Student: The target is a CinA C-terminal domain-containing protein from Bacillota, with this sequence: MDELCTYLIEHNIQIASTESFTVGTFASRIGMHPGISKVYRGSVVSYQTMIKHKVLGIDQALIDHYGVVSSEIAHDMATHGKALFDSDVCISFTGNAGPDAMEGKKVGQIYIGIAAYDDVYTFAYELSGSRQEIVDQAISLGCVNLLKVLKK

The starting minibinder is: RRNELVDLSSREILEYLEEELKKSERVREAFYIAFDVDSDEEMEEVLKDIRETGELRALYDESGRLNITIVYISKKTGEKVERAIQIPR

The predicted pose of the binder on its target:
Amino acid sequence: MDELCTYLIEHNIQIASTESFTVGTFASRIGMHPGISKVYRGSVVSYQTMIKHKVLGIDQALIDHYGVVSSEIAHDMATHGKALFDSDVCISFTGNAGPDAMEGKKVGQIYIGIAAYDDVYTFAYELSGSRQEIVDQAISLGCVNLLKVLKK
Amino acid sequence: RRNELVDLSSREILEYLEEELKKSERVREAFYIAFDVDSDEEMEEVLKDIRETGELRALYDESGRLNITIVYISKKTGEKVERAIQIPR
Repeated sequence: MDELCTYLIEHNIQIASTESFTVGTFASRIGMHPGISKVYRGSVVSYQTMIKHKVLGIDQALIDHYGVVSSEIAHDMATHGKALFDSDVCISFTGNAGPDAMEGKKVGQIYIGIAAYDDVYTFAYELSGSRQEIVDQAISLGCVNLLKVLKK
Repeated sequence: RRNELVDLSSREILEYLEEELKKSERVREAFYIAFDVDSDEEMEEVLKDIRETGELRALYDESGRLNITIVYISKKTGEKVERAIQIPR
């Protein structure tokens, strides 16, 4: 987190996030970094499926076709979040942190979307551990991938 | 604008992707980032695994650009890998 925040501040890169199973953990960690208010636009926690449509404006037909534990919804959470906050970047987190399987996906199946300027990437992982451990791993992987995208 | 599903086989999508990789530096850069590769040699190793085990799907996103989702088995790790990249322009 510290390396990402330092990079964002140094380059004046405006960032937002859209979260689901991470329940505001990305927002909480980025928001505590000294000086981040210059680049951090905000976050939406779209915890329930219907909030992804109602608040983020994600096409219901896409949700019905792929489910919310998918690369396609992670992509749209990132692009719609970027547009909503008028940021340079938006990172998204959707997935199944448990305790029960969801949409035929295993506990620990998570997707990270990154919309950066005109580019969009998604990354899928099958994570293990407690709910908290899955959330922590997802945030860490999100920071690593976002730095890689930004430093290219 | 709305997302538009692509009715092409996995093989047809892979052929298109491989053509774009040859002619577009931007597509190569996107591939490098998505698949965490640092050289053309590493990219070719991943492409070999995709050719052997890959399942690809695509859609046009709300910007009108093609998004390709790739699921394959990495021979290096034995693990299932899923990544999606956007074709610029």

Every structure and binding effect here is predicted rather than measured.

What happens with Ala34 to Ile, in the binder's second helix?

Tutor: Predicted affinity is lower than for the starting design. Ala34 only grazes the target's Tyr121 and Phe123, whereas isoleucine rests against both rings, so the local contacts don't explain the drop. Its branch next to the backbone may fit awkwardly in this helix. Elsewhere, binder Asn3 loses its contacts with target Leu62 and Asp76. The start remains the running best.

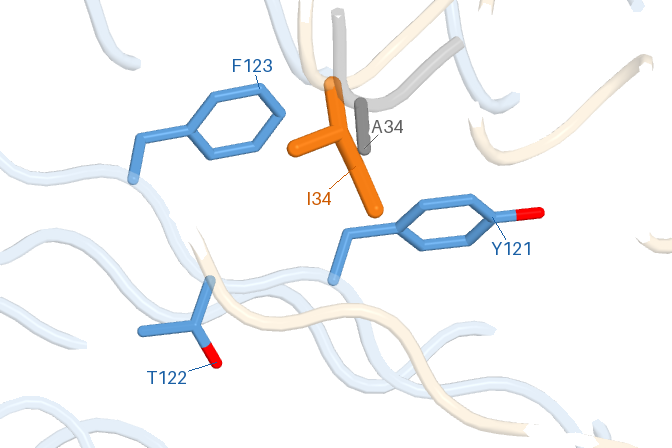
Ala34 to Ile beside target Tyr121 and Phe123, with the old side chain gray, the new one orange and target residues blue. Dashes in these pictures mark polar contacts in a single prediction; the text counts only contacts that most of the models share.

Student: What about Glu62 to Lys, in a binder loop?

Tutor: The predicted effect is neutral. Glutamate hydrogen-bonds to target His80 but sits near the like-charged Asp76. Lysine stays against His80, forms a salt bridge with target Asp59 and hydrogen-bonds to the backbone of target Gly57. The better charge match brings no evident gain, so Glu62 stays.

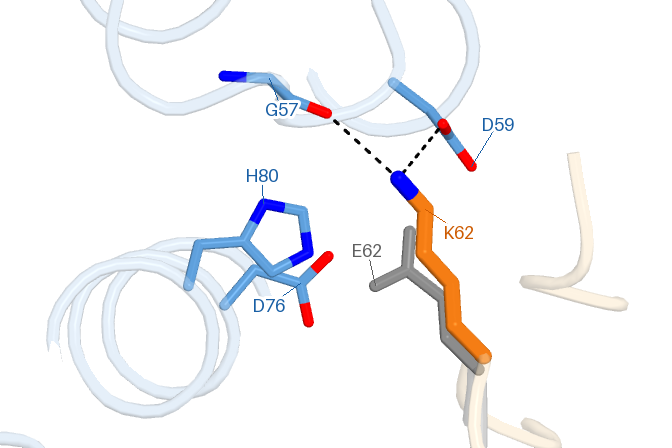
Glu62 to Lys, with target Gly57, Asp59, Asp76 and His80.

Student: And Leu5 to Ala, in the loop near the binder's N-terminus?

Tutor: Predicted affinity is about the same. Leucine lies against target His65 and Tyr66, while alanine just brushes Tyr66, suggesting that this packing contributes little. The running best is unchanged.

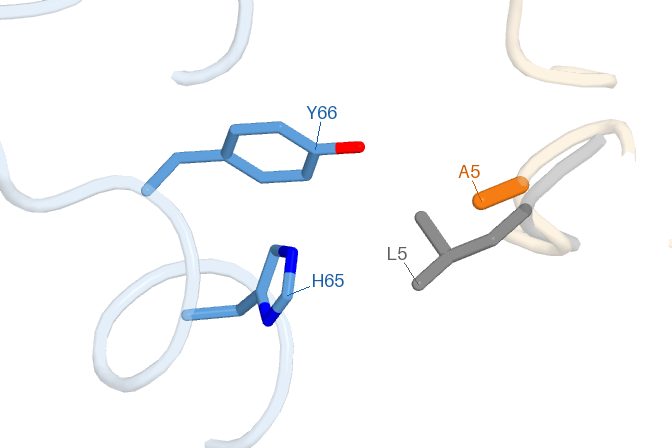
Leu5 to Ala, with target His65 and Tyr66.

Student: Back in the second helix, how does Ala34 to Ser fare?

Tutor: This mutant is expected to be a far weaker binder. It cannot be placed reliably on the target, so its contacts are unknown. One possibility is that a hydroxyl is costly to shield from water beside the target's Tyr121 and Phe123.

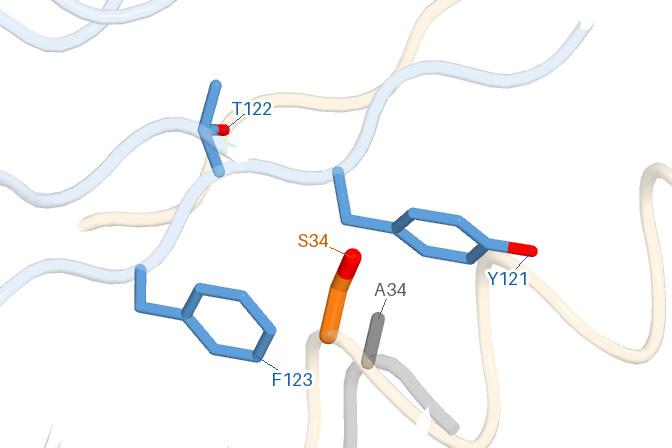
Ala34 to Ser, with target Tyr121, Thr122 and Phe123.

Student: What does a charge near the N-terminus do, with Leu5 to Glu?

Tutor: It is predicted to leave binding roughly unchanged. Glutamate gives up leucine's contact with target His65, but still lies against Tyr66 and adds a hydrogen bond to it. The position seems tolerant of quite different chemistry, and leucine is kept.

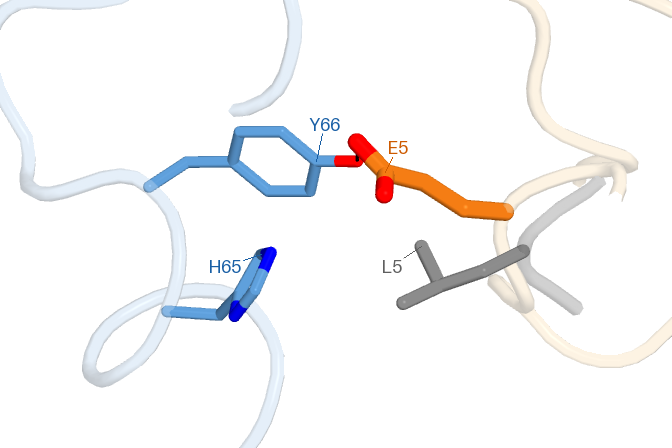
Leu5 to Glu, with target His65 and Tyr66.

Student: Suppose Leu5 to Phe comes with Ile33 to Ala, in the second helix?

Tutor: The predicted effect is strongly negative. Phenylalanine keeps leucine's contacts with target His65 and Tyr66. Ile33, however, spans the target's Tyr121, Val149 and Lys152, and alanine reaches only Tyr121. Losing that hydrophobic packing is the likelier cause, though neither substitution appears alone.

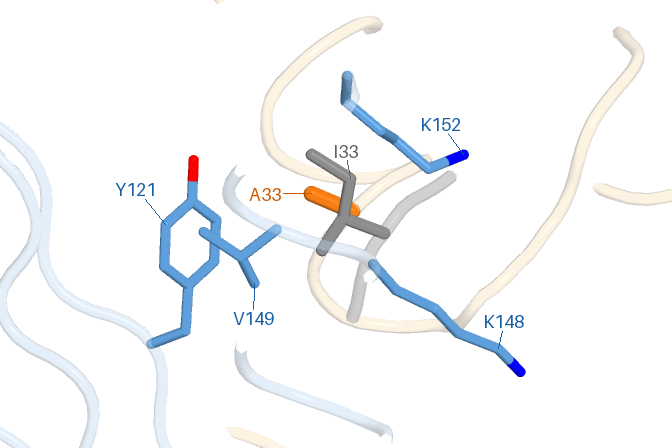
Ile33 to Ala, with target Tyr121, Val149 and Lys152.

Student: How about Asn3 to Phe, in the N-terminal loop, with Asn67 to Ser, in the second strand?

Tutor: Together they are predicted to boost binding, and this mutant becomes the running best. Asn3 touches target Leu62 and hydrogen-bonds to Asp76; phenylalanine trades that bond for broader packing across target Asp59, Ala61 and Leu62. Ser67 loses asparagine's hydrogen bond to target His75 and hardly reaches it. Meanwhile, binder Arg26 gains a salt bridge with target Asp119, and binder Ala30 meets target Tyr121. An aromatic ring plausibly suits the partly nonpolar patch around Leu62, but the credit belongs to the pair.

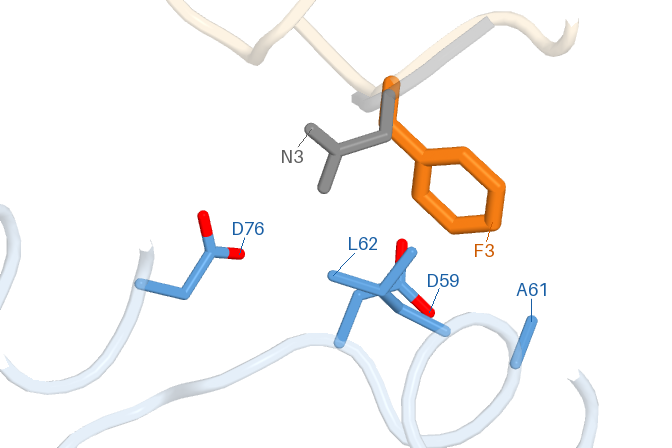
Asn3 to Phe, with target Asp59, Ala61, Leu62 and Asp76.

Student: With those two carried forward, what does Glu82 to Gln do in the third strand?

Tutor: Predicted affinity is much lower. Glutamate hydrogen-bonds to target Ser71 and Tyr111 and pairs its backbone with target Ala124. Glutamine keeps the latter two interactions but loses Ser71, and the binder's Phe3 and Leu5 also lose some packing. A charged carboxylate may hold the two target hydroxyls better than a neutral amide can.

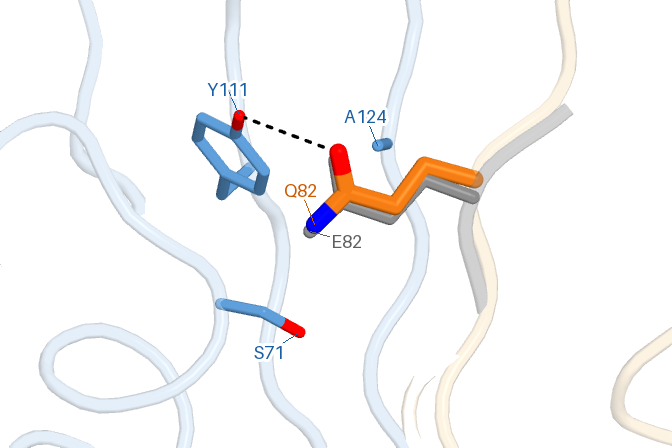
Glu82 to Gln, with target Ser71, Tyr111 and Ala124.

Student: And Ala34 to Leu, in the second helix?

Tutor: This mutant is expected to be a stronger binder and takes over as the running best. Leucine settles against target Tyr121 and Phe123, which alanine scarcely reaches, probably burying more hydrophobic surface. Binder Thr69 also gains a hydrogen bond to target Glu72, although binder Ala84 and Gln86 lose bonds. Isoleucine reaches the same rings with the opposite outcome, so shape may matter: leucine branches farther from the backbone and generally suits helices better. The comparison is imperfect, because the isoleucine mutant lacks Phe3 and Ser67.

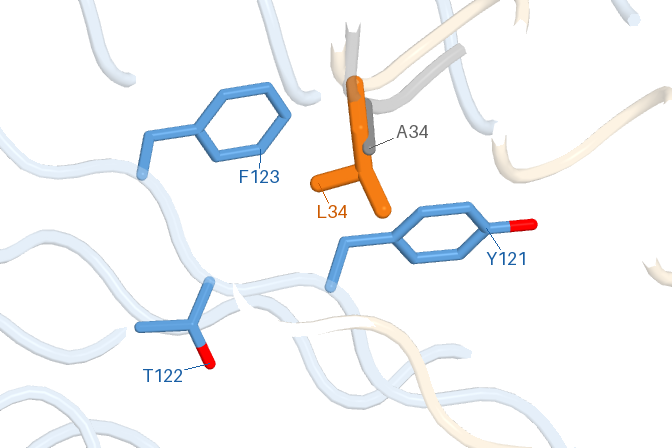
Ala34 to Leu, with target Tyr121, Thr122 and Phe123.

Student: Building on that, what about Ala84 to Met, in the third strand?

Tutor: Predicted affinity hardly moves. Methionine preserves alanine's backbone pairing with target Thr122 and extends to Ser71, Glu72 and His75 on a target helix. Binder Asp61 loses its hydrogen bond to His75, which may offset the added packing. Alanine stays.

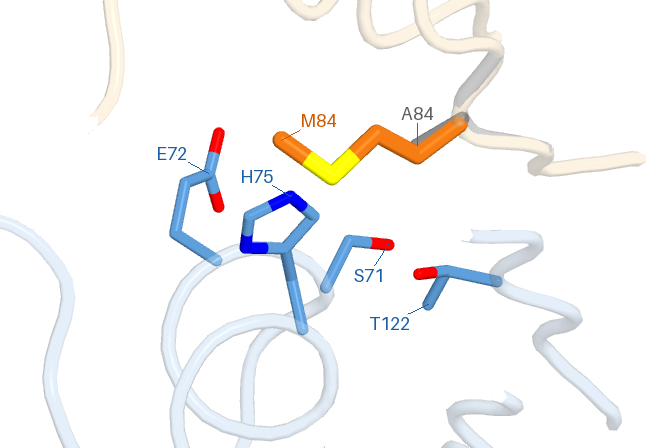
Ala84 to Met, with target Ser71, Glu72, His75 and Thr122.

Student: How does Leu34 to Ser compare with the running best?

Tutor: It is predicted to diminish binding sharply. Serine makes only glancing contact with target Tyr121 and Phe123, where leucine sits against both. As with the earlier serine mutant, a small polar group appears poorly matched to this aromatic surface.

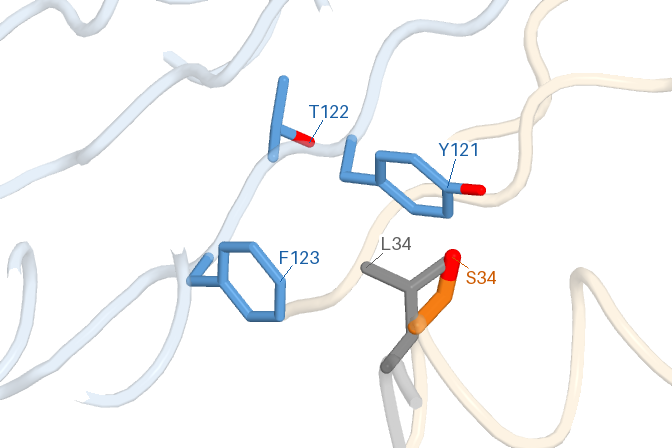
Leu34 to Ser, with target Tyr121, Thr122 and Phe123.

Student: What of Glu29 to Asp, in the second helix, together with Thr69 to Tyr, in the second strand?

Tutor: Predicted affinity is far lower. Aspartate, one carbon shorter, loses glutamate's salt bridge with target Lys152. Tyrosine replaces threonine's hydrogen bond to target Glu72 with packing against Ser71 and Glu72, while the binder's N-terminal loop loses contact with target Ala61, His65 and Tyr66. The shorter reach, the added bulk or both could be responsible.

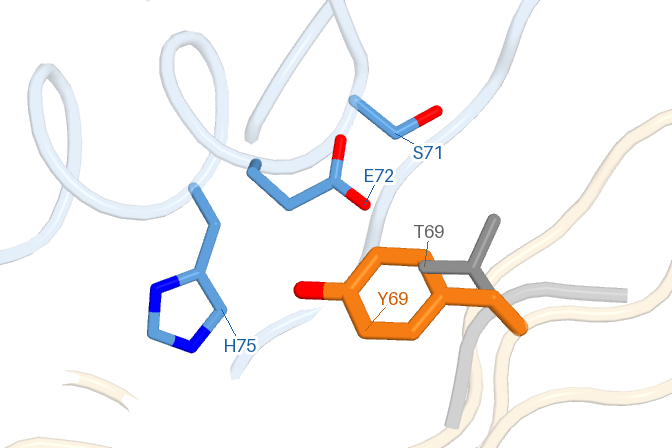
Thr69 to Tyr, with target Ser71, Glu72 and His75.

Student: And Asp61 to Tyr, in the first strand, combined with Ala84 to Tyr?

Tutor: That mutant is expected to be a much weaker binder. Tyr61 keeps aspartate's hydrogen bond to target His75 and adds one to Asp76. Tyr84 retains the pairing with target Thr122, reaches Ser71 and Glu72, and also bonds to His75. Binder Glu62 loses its bond to target His80, but the contacts don't readily explain so large a drop. Perhaps two bulky rings crowd His75.

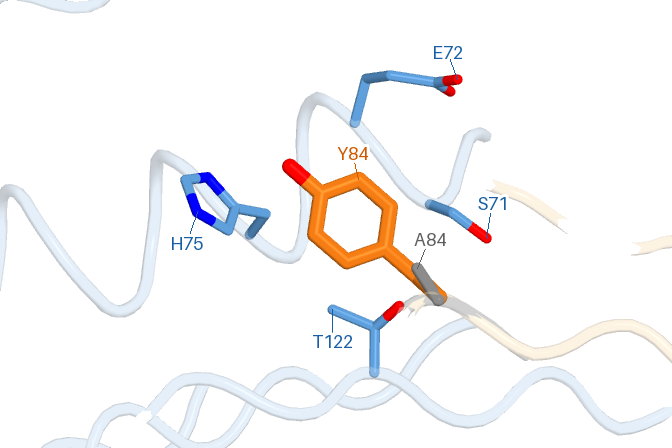
Ala84 to Tyr, with target Ser71, Glu72, His75 and Thr122.

Student: What happens with Asp36 to Gln, in the loop after the second helix?

Tutor: The predicted effect is negligible. Aspartate's salt bridge with target Lys148 disappears, and glutamine only skims that lysine and target Asn145. The bridge seems dispensable, perhaps because water competes for both charges. The running best stands.

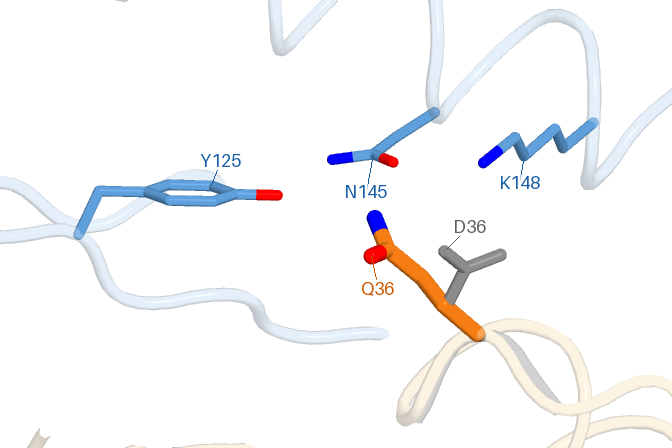
Asp36 to Gln, with target Tyr125, Asn145 and Lys148.

Student: And Leu34 to Asn?

Tutor: Predicted affinity is much lower. Asparagine still meets target Tyr121 but loses Phe123, and the backbone pairing between binder Ala84 and target Thr122 goes too. Since asparagine resembles leucine in shape, this suggests that the site also needs nonpolar character.

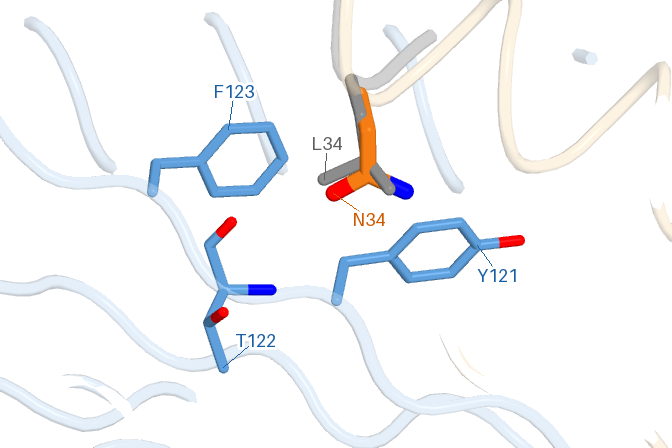
Leu34 to Asn, with target Tyr121, Thr122 and Phe123.

Student: How does Leu5 to Tyr fare alongside Arg83 to Leu, in the third strand?

Tutor: The pair is predicted to diminish binding greatly. Tyr5 keeps contact with target Tyr66, leaves His65 and hydrogen-bonds to Glu72. Leu83 still lies against target Phe123, but its side chain cannot supply arginine's hydrogen bond to the backbone of target Ala124. Binder Asp61 also loses its bond to target His75. The earlier tolerance at position 5 points toward the loss of arginine, though tyrosine could contribute.

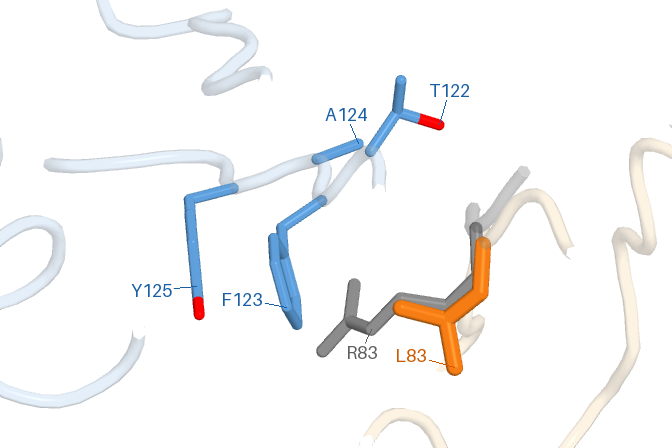
Arg83 to Leu, with target Phe123, Ala124 and Tyr125.

Student: Which design comes out best overall?

Tutor: The one carrying Asn3 to Phe, Ala34 to Leu and Asn67 to Ser, whose predicted affinity is far higher than the start's and whose interface is modelled with confidence. Its sequence is: RRFELVDLSSREILEYLEEELKKSERVREAFYILFDVDSDEEMEEVLKDIRETGELRALYDESGRLSITIVYISKKTGEKVERAIQIPR

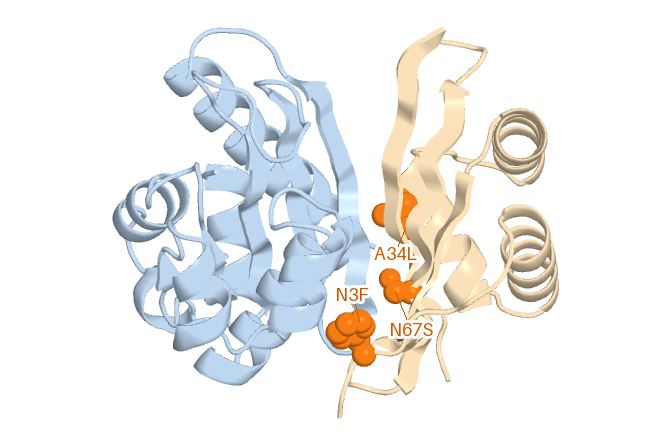
The final complex, with the target pale blue, the binder pale orange and side chains that differ from the start as orange spheres.

Student: So what does this target want from a binder?

Tutor: The predictions favor hydrophobic side chains on the binder's second helix, with Ile33 and Leu34 covering target Tyr121, Phe123 and Val149. Alongside, the binder's third strand pairs with the backbone of target Thr122 and Ala124, and presents the Glu82 carboxylate to target Ser71 and Tyr111. On the less certain evidence of paired substitutions, they also favor Phe3 with Ser67, and keeping Glu29, Thr69 and Arg83 for their polar contacts.

They disfavor serine, asparagine or isoleucine at binder position 34 and glutamine at 82, and they suggest caution about shrinking Ile33 or placing tyrosines against the target helix bearing Glu72 and His75. Binder positions 5, 36 and 62 appear more forgiving, and 84 accepts alanine or methionine.